The target was a STAS/SEC14 domain-containing protein from Alphaproteobacteria.

Target sequence: MMPLKFTIDHEKRFVHATAEDRVVLKDVEDYFDALMVQDAMPYPKLIDATYARFEASDDDIMALGARVSAYAAVDPRGPICLVAVTNHAIDTLRRFANLGGASRAAKIVNTVEEGRRWLAEQMK

Starting nanobody, numbered sequentially along the chain: EVQLVESGGGLVQPGRSLTLSCAASGFTVSNAVLGWYRQAPGKQRELVAAIVLGFTFYADSVKGRFTISRDNAKNSIYLQMNSLRPEDTALYYCAAVPFGSSEIYWGQGTQVTVSS

Predicted structure:
């Protein structure tokens, strides 16, 4: 089972990820590891979390924040847009976005189309 | 060696304010995710506030009342607690995850009791 699926498009320099069902810390860690291995951390990223339920403890979120911030020290991170529609999903993603923060543009939007538009504006 | 030493806890009346401090050694607070957790008797430990690289997080139960801050020159973390309520009574822990670390480091805790 792969609750966090992603495609790294090196020609367009773009990451499209879809999160569905139960997403745990390891799924997120594997995603970031893949981005590092493929030198895709600078790419703009659209993460569709519309149907995802993230299961991360407070400790997991702290640890992930430290890991993501260590990446920022060696590789610039491109803008990230997260798609969520429920208040629960938005609140969960906000916790992650706040603790994973480093110098980069980030936004939570309600639709994939809205997210693509915002990402296009950040890349100008 | 990473060490975190909390201070500033005590007994206070509801509605009053208290400032917790945490002195860090063995790492630089500007290169870590920093947080304050609390644990009430019989409850699970919960994250109430965190700060990393100028970004902050607050649990819903403390938003607007608590403020986390960092002093890089003193290598210290603070939690300003205003409008304290009896349900804020807990043992408060300073916590840190230095960048690139896989482990959370904890202080010994400082007790905050909010009671008449």
């Amino acid at each position: 089972m792969m609750p966090l699926k992603f495609t790294i498009d090196h020609e367009k320099r773009f990451v499209h990820a879809t999160a569905e069902d139960r997403v745990v810390l390891k799924d997120v860690e594997d995603y970031f590891d893949a981005l590092m291995v493929q030198d895709a951390m600078p790419y703009p990223k659209l993460i569709d979390a519309t149907y995802a339920r993230f299961e991360a403890s407070d400790d997991d979120i702290m640890a992930l924040g430290a890991r993501v911030s260590a990446y920022a020290a060696v590789d610039p991170r491109g803008p990230i847009c997260l798609v969520a529609v429920t208040n629960h999903a938005i609140d969960t993603l906000r916790r992650f976005a706040n603790l994973g923060g480093a110098s980069r543009a980030a936004k939570i939007v309600n639709t994939v189309e809205e997210g693509r538009r915002w990402l296009a504006e950040q890349m100008k | 060696e990473v060490q975190l030493v909390e201070s500033g806890g005590g007994l206070v009346q509801p509605g009053r304010s208290l400032t917790l401090s945490c002195a860090a050694s063995g790492f630089t607070v500007s290169n870590a995710v920093l947080g304050w957790y609390r644990q009430a008797p019989g409850k699970q430990r919960e994250l109430v506030a965190a700060i990393v690289l100028g970004f902050t997080f607050y649990a819903d139960s403390v938003k607007g009342r608590f403020t986390i801050s960092r002093d890089n020159a003193k290598n210290s973390i603070y939690l300003q607690m205003n409008s304290l309520r009896p349900e804020d009574t807990a043992l408060y822990y300073c916590a840190a995850v230095p960048f690139g670390s896989s482990e959370i480091y904890w202080g010994q805790g400082t007790q905050v009791t909010v009671s008449s």

All structures and outcomes described here were predicted computationally, and none was measured in an experiment.

The first step, V52->N in CDR2, was predicted to strengthen binding. Valine had only packed against target L99. Asparagine kept that contact and added hydrogen bonds to target S69 and the L99 backbone, which suggests that it satisfied polar groups a hydrocarbon side chain could not. Binder A50 also gained contact with target L99, and binder F99 with target A66. This variant became the parent sequence, the running best against which the next step was compared.

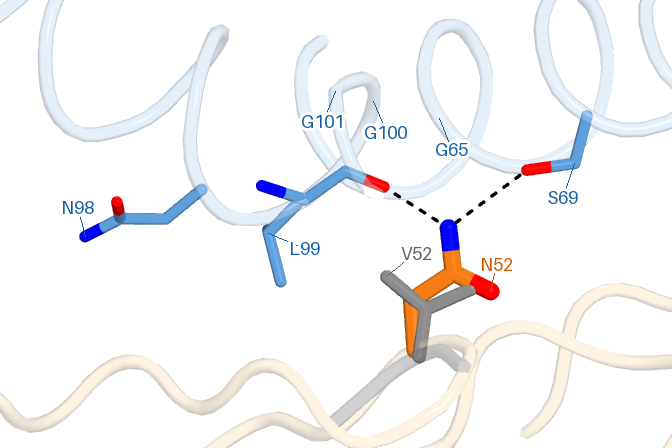
V52->N is shown near target S69, L99 and G101, with the old side chain in gray, the new one in orange and target residues in blue. Only one of the repeated predictions is pictured each time, with dashes for its possible hydrogen bonds; the description keeps to bonds found in a majority of the models.

The second step combined N52->L and L53->G in CDR2 with S101->R in CDR3, and predicted binding was weaker. L52 lay against target G65, L99 and G101 but could not form the asparagine's hydrogen bonds. G53 gave up packing with target A102, while R101, like the serine, only grazed target A66. Binder L47 and F99 also lost contact with target M62 and A70, respectively. The missing hydrogen bonds were a plausible cause, although this step did not separate the replacements. None was retained.

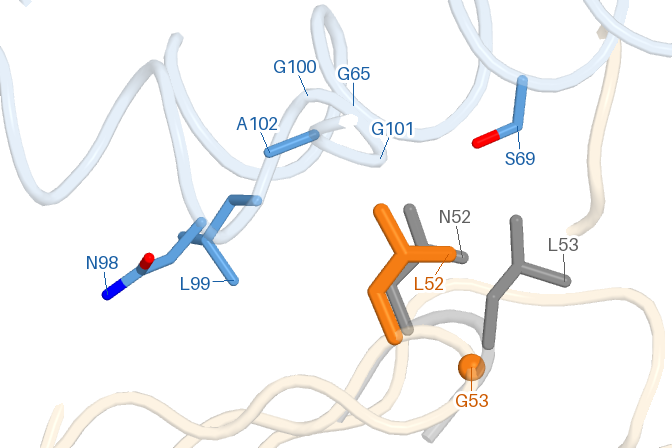
N52->L and L53->G are shown with target G65, S69 and N98 through A102.

With F57->I in CDR2, computed binding went up. In the parent sequence, phenylalanine had rested on target R95 alone, whereas isoleucine reached R95, N98 and L99. Binder V33 in CDR1 gained contact with target L99 as well. The smaller, branched side chain probably fitted this helical surface better than a flat ring did. I57 was carried forward alongside N52.

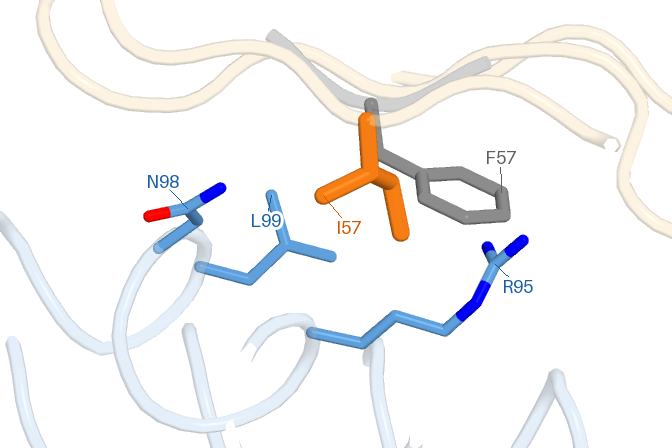
F57->I is shown beside target R95, N98 and L99.

The CDR3 replacement I104->F was predicted to be tolerated, with little change in binding. The ring preserved the contact with target D59 and extended to M62, but binder Y37 lost its packing with target D58, as did binder F99 with target A66. The gain and losses may have offset each other, and the parent sequence kept I104.

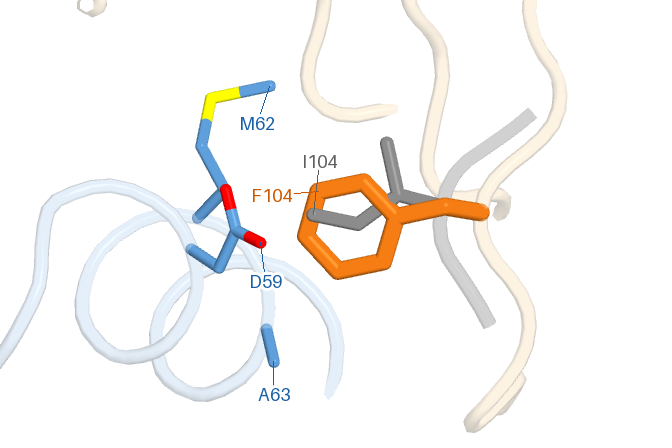
I104->F is shown with target D59, M62 and A63.

Next, V97->W in CDR3 was predicted to destabilize the complex severely. Valine had sat against target M62 and A66, one helical turn apart. The tryptophan variant could not be placed reliably on the target, so its contacts were unknown. The likeliest reading was that a bulky indole did not fit where the binder lay close to this helix. V97 was retained.

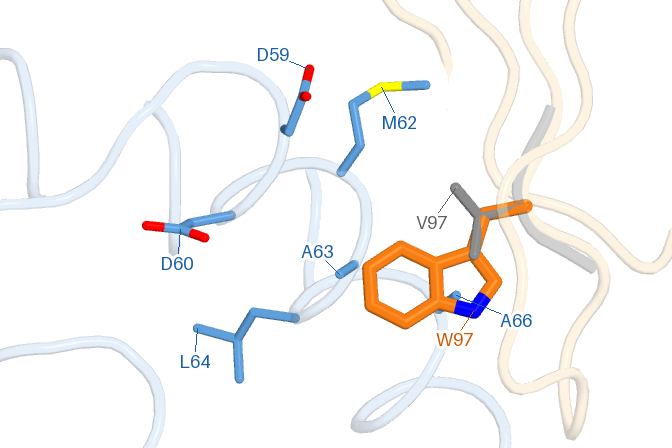
V97->W is laid onto the pose of the parent sequence, near target M62, A63 and A66.

Computed binding went down sharply with I57->R in CDR2. Isoleucine had packed against target R95, N98 and L99, and with arginine no dependable binding arrangement emerged. A long, positively charged side chain may have been repelled by target R95 while also giving up the compact nonpolar fit. The replacement was discarded.

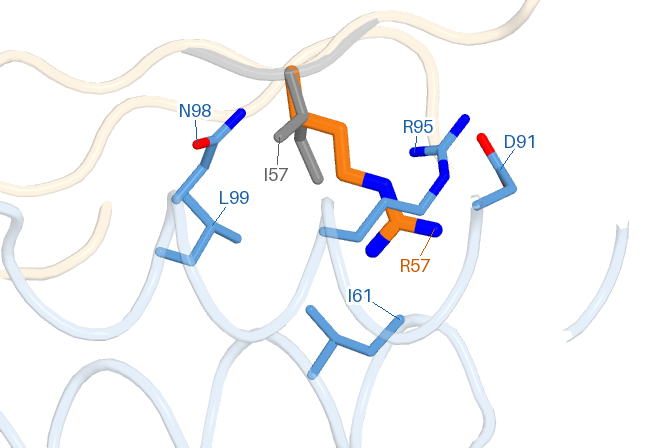
I57->R is overlaid on the pose of the parent sequence, with target D91, R95, N98 and L99.

A59->E in CDR2 left predicted binding about the same. Neither alanine nor glutamate made a persistent contact with the target, so the added negative charge apparently found no partner there. The parent sequence was unchanged.

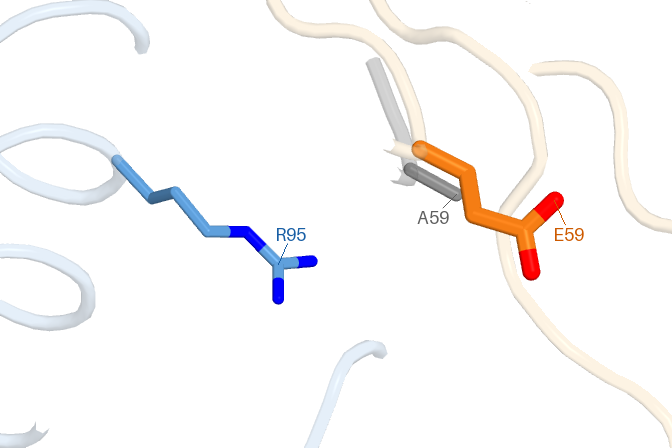
A59->E is shown with target R95.

Another CDR2 replacement, F55->N, was predicted to be neutral. Phenylalanine had leaned on A102 in a target loop. Asparagine instead packed against target N98 and formed hydrogen bonds to the backbones of target N98 and G101. Polar groups must shed water to pair at an interface, so these bonds may have done no more than compensate for the lost nonpolar contact. N55 was not adopted.

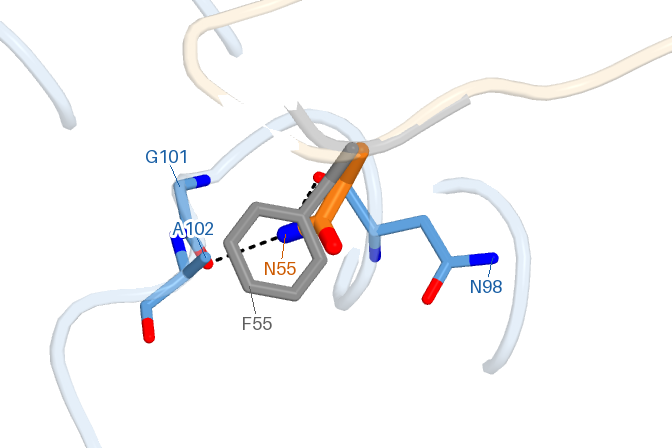
F55->N is shown beside target N98, G101 and A102.

At the base of CDR3, A95->K was predicted to be highly damaging. Alanine had only brushed target M62, yet the lysine variant yielded no credible model of the complex. There was probably too little room for a long, charged side chain, a reminder that a residue with little target contact can still be constrained. A95 stayed in place.

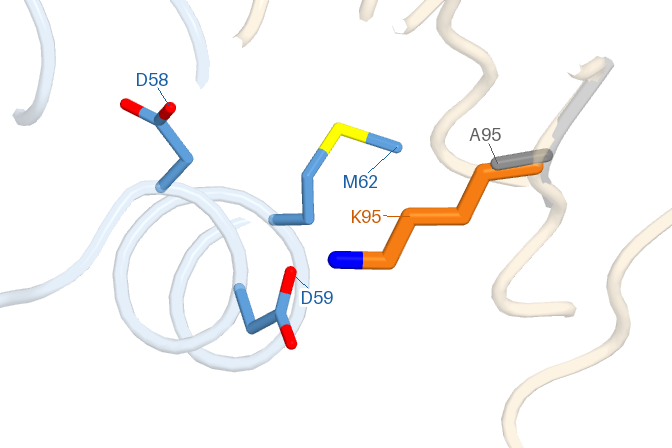
A95->K is laid onto the pose of the parent sequence, near target D58, D59 and M62.

The tenth step introduced N52->V, F55->R and I57->F together in CDR2, and predicted binding was far weaker. The old residues had supplied hydrogen bonds to target S69 and L99 and packing between R95 and A102, whereas the variant's position on the target was too uncertain to assign contacts. Two of the replacements reversed earlier gains, leaving a sequence that differed from the start only by R55. The arginine may have added to the loss, but its share could not be established from this comparison. All three were dropped.

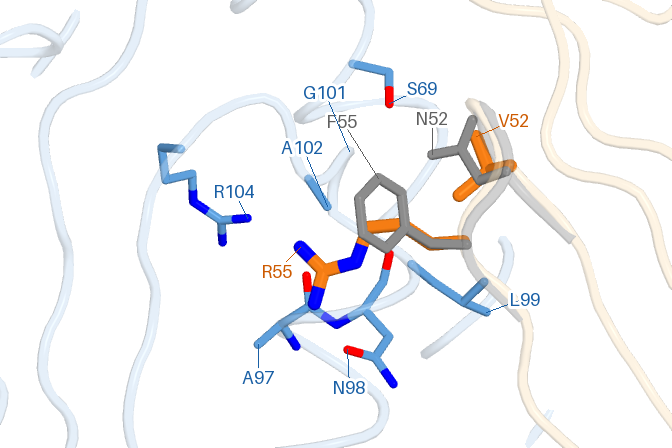
N52->V and F55->R are overlaid on the pose of the parent sequence, with target S69, N98, L99, A102 and R104.

The combination of L53->G, F55->L and T56->A in CDR2 was predicted to stabilize the complex. Binder position 53 remained marginal, exchanging faint contacts with target S69 and G101 for one with A102. L55 kept the packing against target A102 and added N98. Where threonine had scarcely reached target N98, A56 formed a hydrogen bond to it through the binder backbone. Elsewhere, binder N52 gained contact with target G101, and binder L47 lost contact with target M62. Smaller side chains may have let the loop settle closer to the target, although no single replacement could be credited. All three entered the parent sequence.

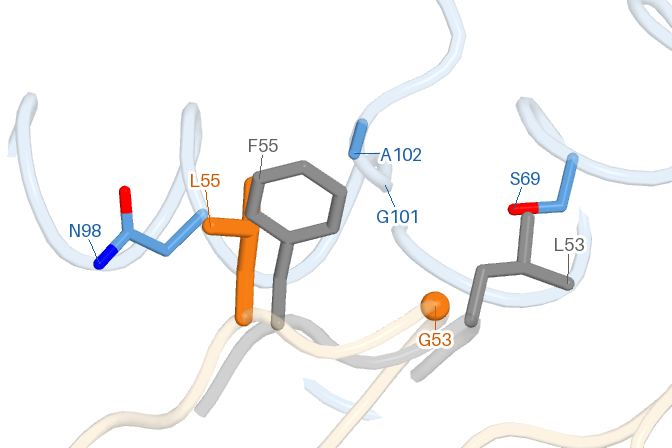
F55->L and L53->G are shown with target S69, N98, G101 and A102.

When N52->L was then made alone, computed binding fell steeply. Asparagine had formed hydrogen bonds to target S69 and the L99 backbone and had packed against L99 and G101, while leucine merely skimmed target N98, L99 and G100. The loss spread along CDR2: binder A50 left target L99, and the backbone hydrogen bonds from binder A56 to target N98 and from binder Y58 to target R95 disappeared. Since the two side chains are broadly similar in size, the result suggested that the polar amide held the surrounding loop in position. N52 was kept.

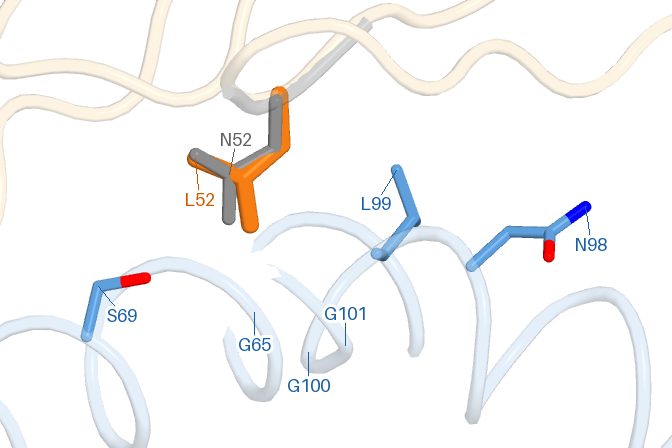
N52->L is shown near target G65, S69 and N98 through G101.

I57->Y was predicted to weaken binding. Like the earlier phenylalanine, tyrosine touched only target R95, giving up N98 and L99. Binder V33 lost contact with target L99, and binder Y58 lost its backbone hydrogen bond to target R95, although binder L47 regained target M62. Both aromatic residues thus appeared to match this surface less well than isoleucine, which remained in the parent sequence.

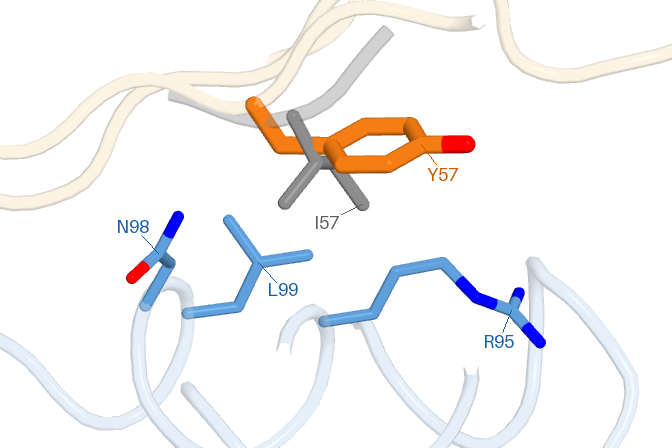
I57->Y is shown beside target R95, N98 and L99.

At the neighboring binder position, Y58->D made no appreciable difference to computed binding. Both residues formed a hydrogen bond to target R95 through their own backbone, which probably explained why such different side chains were interchangeable. The tyrosine was retained.

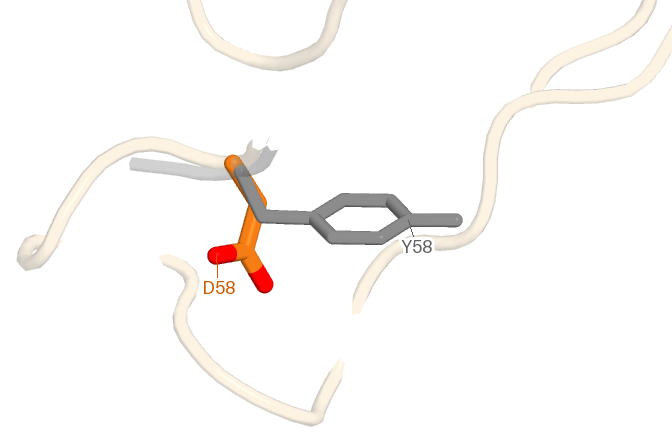
Y58->D is shown with no target residue close enough to be drawn.

The replacement N52->R was predicted to weaken binding greatly. No trustworthy complex was obtained, so nothing could be seen to take the place of the asparagine's contacts with target S69, L99 and G101. Arginine can donate hydrogen bonds, but it is charged and much longer. Taken with valine and leucine, it suggested that this site needed a side chain that was both short and polar. The parent sequence again kept N52.

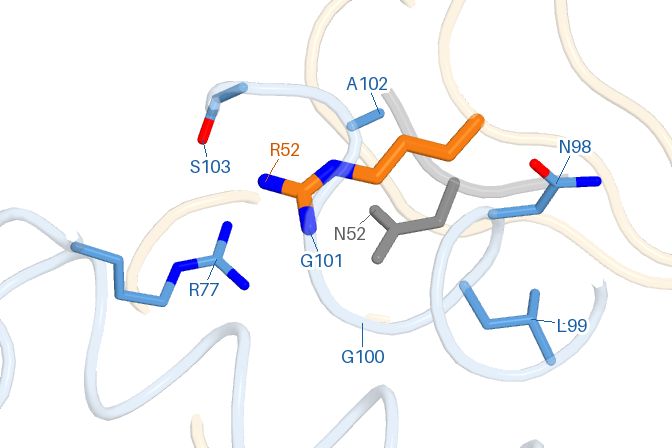
N52->R is laid onto the pose of the parent sequence, with target R77 and N98 through S103.

Predicted binding was essentially unchanged by I51->Y in CDR2. Isoleucine and tyrosine each made only glancing contact with target L99, consistent with a side chain directed mostly away from the interface. The replacement was not carried forward.

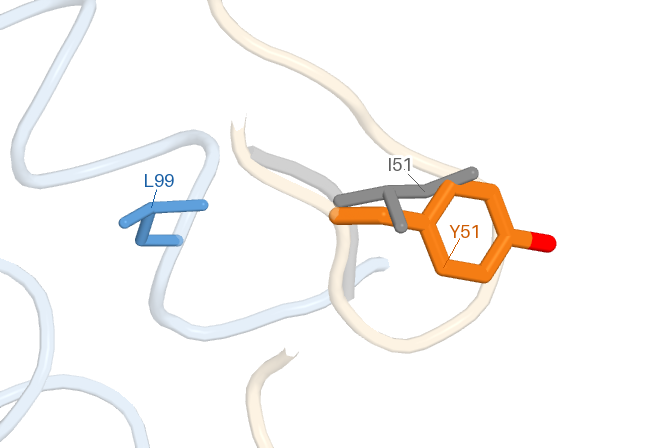
I51->Y is shown with target L99.

In CDR3, S101->N was predicted to be tolerated without benefit. Serine had made no lasting target contact, and asparagine came only lightly against target A63 and A66, while binder Y37 lost its packing with target D58. The position seemed too peripheral to contribute much, and S101 was retained.

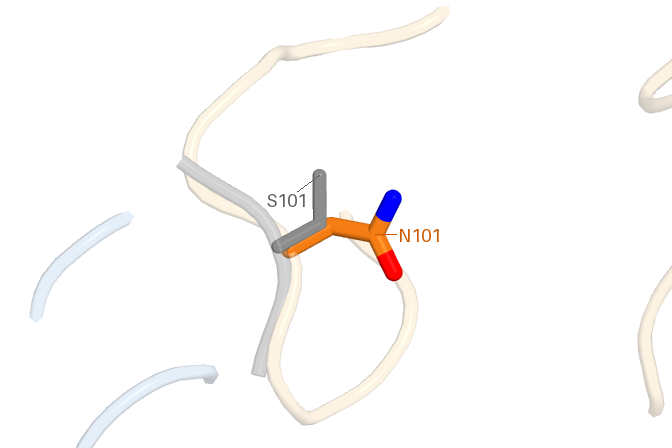
S101->N is shown without target residues, none being near enough to draw.

The best design overall was the parent sequence established at the eleventh step. It carried V52->N, L53->G, F55->L, T56->A and F57->I, all in CDR2. Its predicted binding was far stronger than that of the starting nanobody, and its interface was modelled with confidence.

Final sequence: EVQLVESGGGLVQPGRSLTLSCAASGFTVSNAVLGWYRQAPGKQRELVAAINGGLAIYADSVKGRFTISRDNAKNSIYLQMNSLRPEDTALYYCAAVPFGSSEIYWGQGTQVTVSS

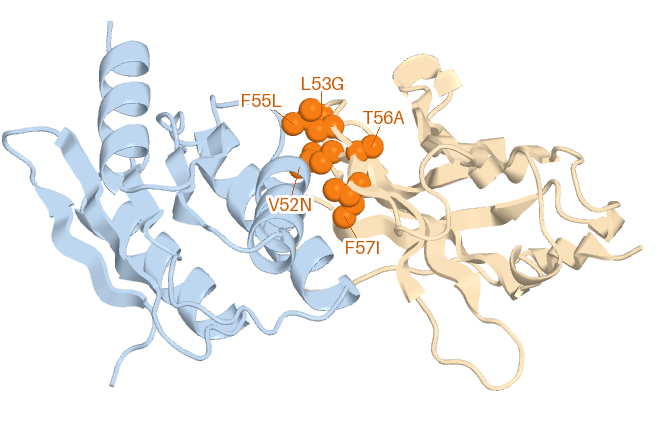
The whole final complex is shown with the target in pale blue, the binder in pale orange and the side chains that differ from the start as orange spheres.

Taken together, the predictions favored a binder whose CDR2 lay closely along the target helix bearing R95, N98 and L99 and the adjoining loop at G101 and A102. The clearest preferences were a short, neutral amide at binder position 52, able to form hydrogen bonds to target S69 and the L99 backbone, and a branched aliphatic side chain at position 57. Binder G53, L55 and A56 were favored as a group, and position 55 accepted asparagine about as well as phenylalanine. Binder positions 56 and 58 bonded through their backbones, and A50 added packing against target L99.

The rest of the modelled interface covered the helical target surface from D58 to A70. Binder V33 and V97 packed against target M62 and A66, framework residues Y37 and L47 formed hydrogen bonds to target D59 and D58, respectively, and binder I104 rested on D59. Binder F99 covered target A66, S69 and A70, while binder G100 made a backbone hydrogen bond with A66. Of these binder positions, only 97 and 104 were varied: a small nonpolar residue was preferred at 97, and either isoleucine or phenylalanine served at 104.

The predictions argued against nonpolar residues or arginine at binder position 52, aromatic rings or arginine at 57, tryptophan at 97 and lysine at 95. The single replacements at binder positions 51, 58, 59 and 101, where side chains had little to do with the target, brought no predicted advantage.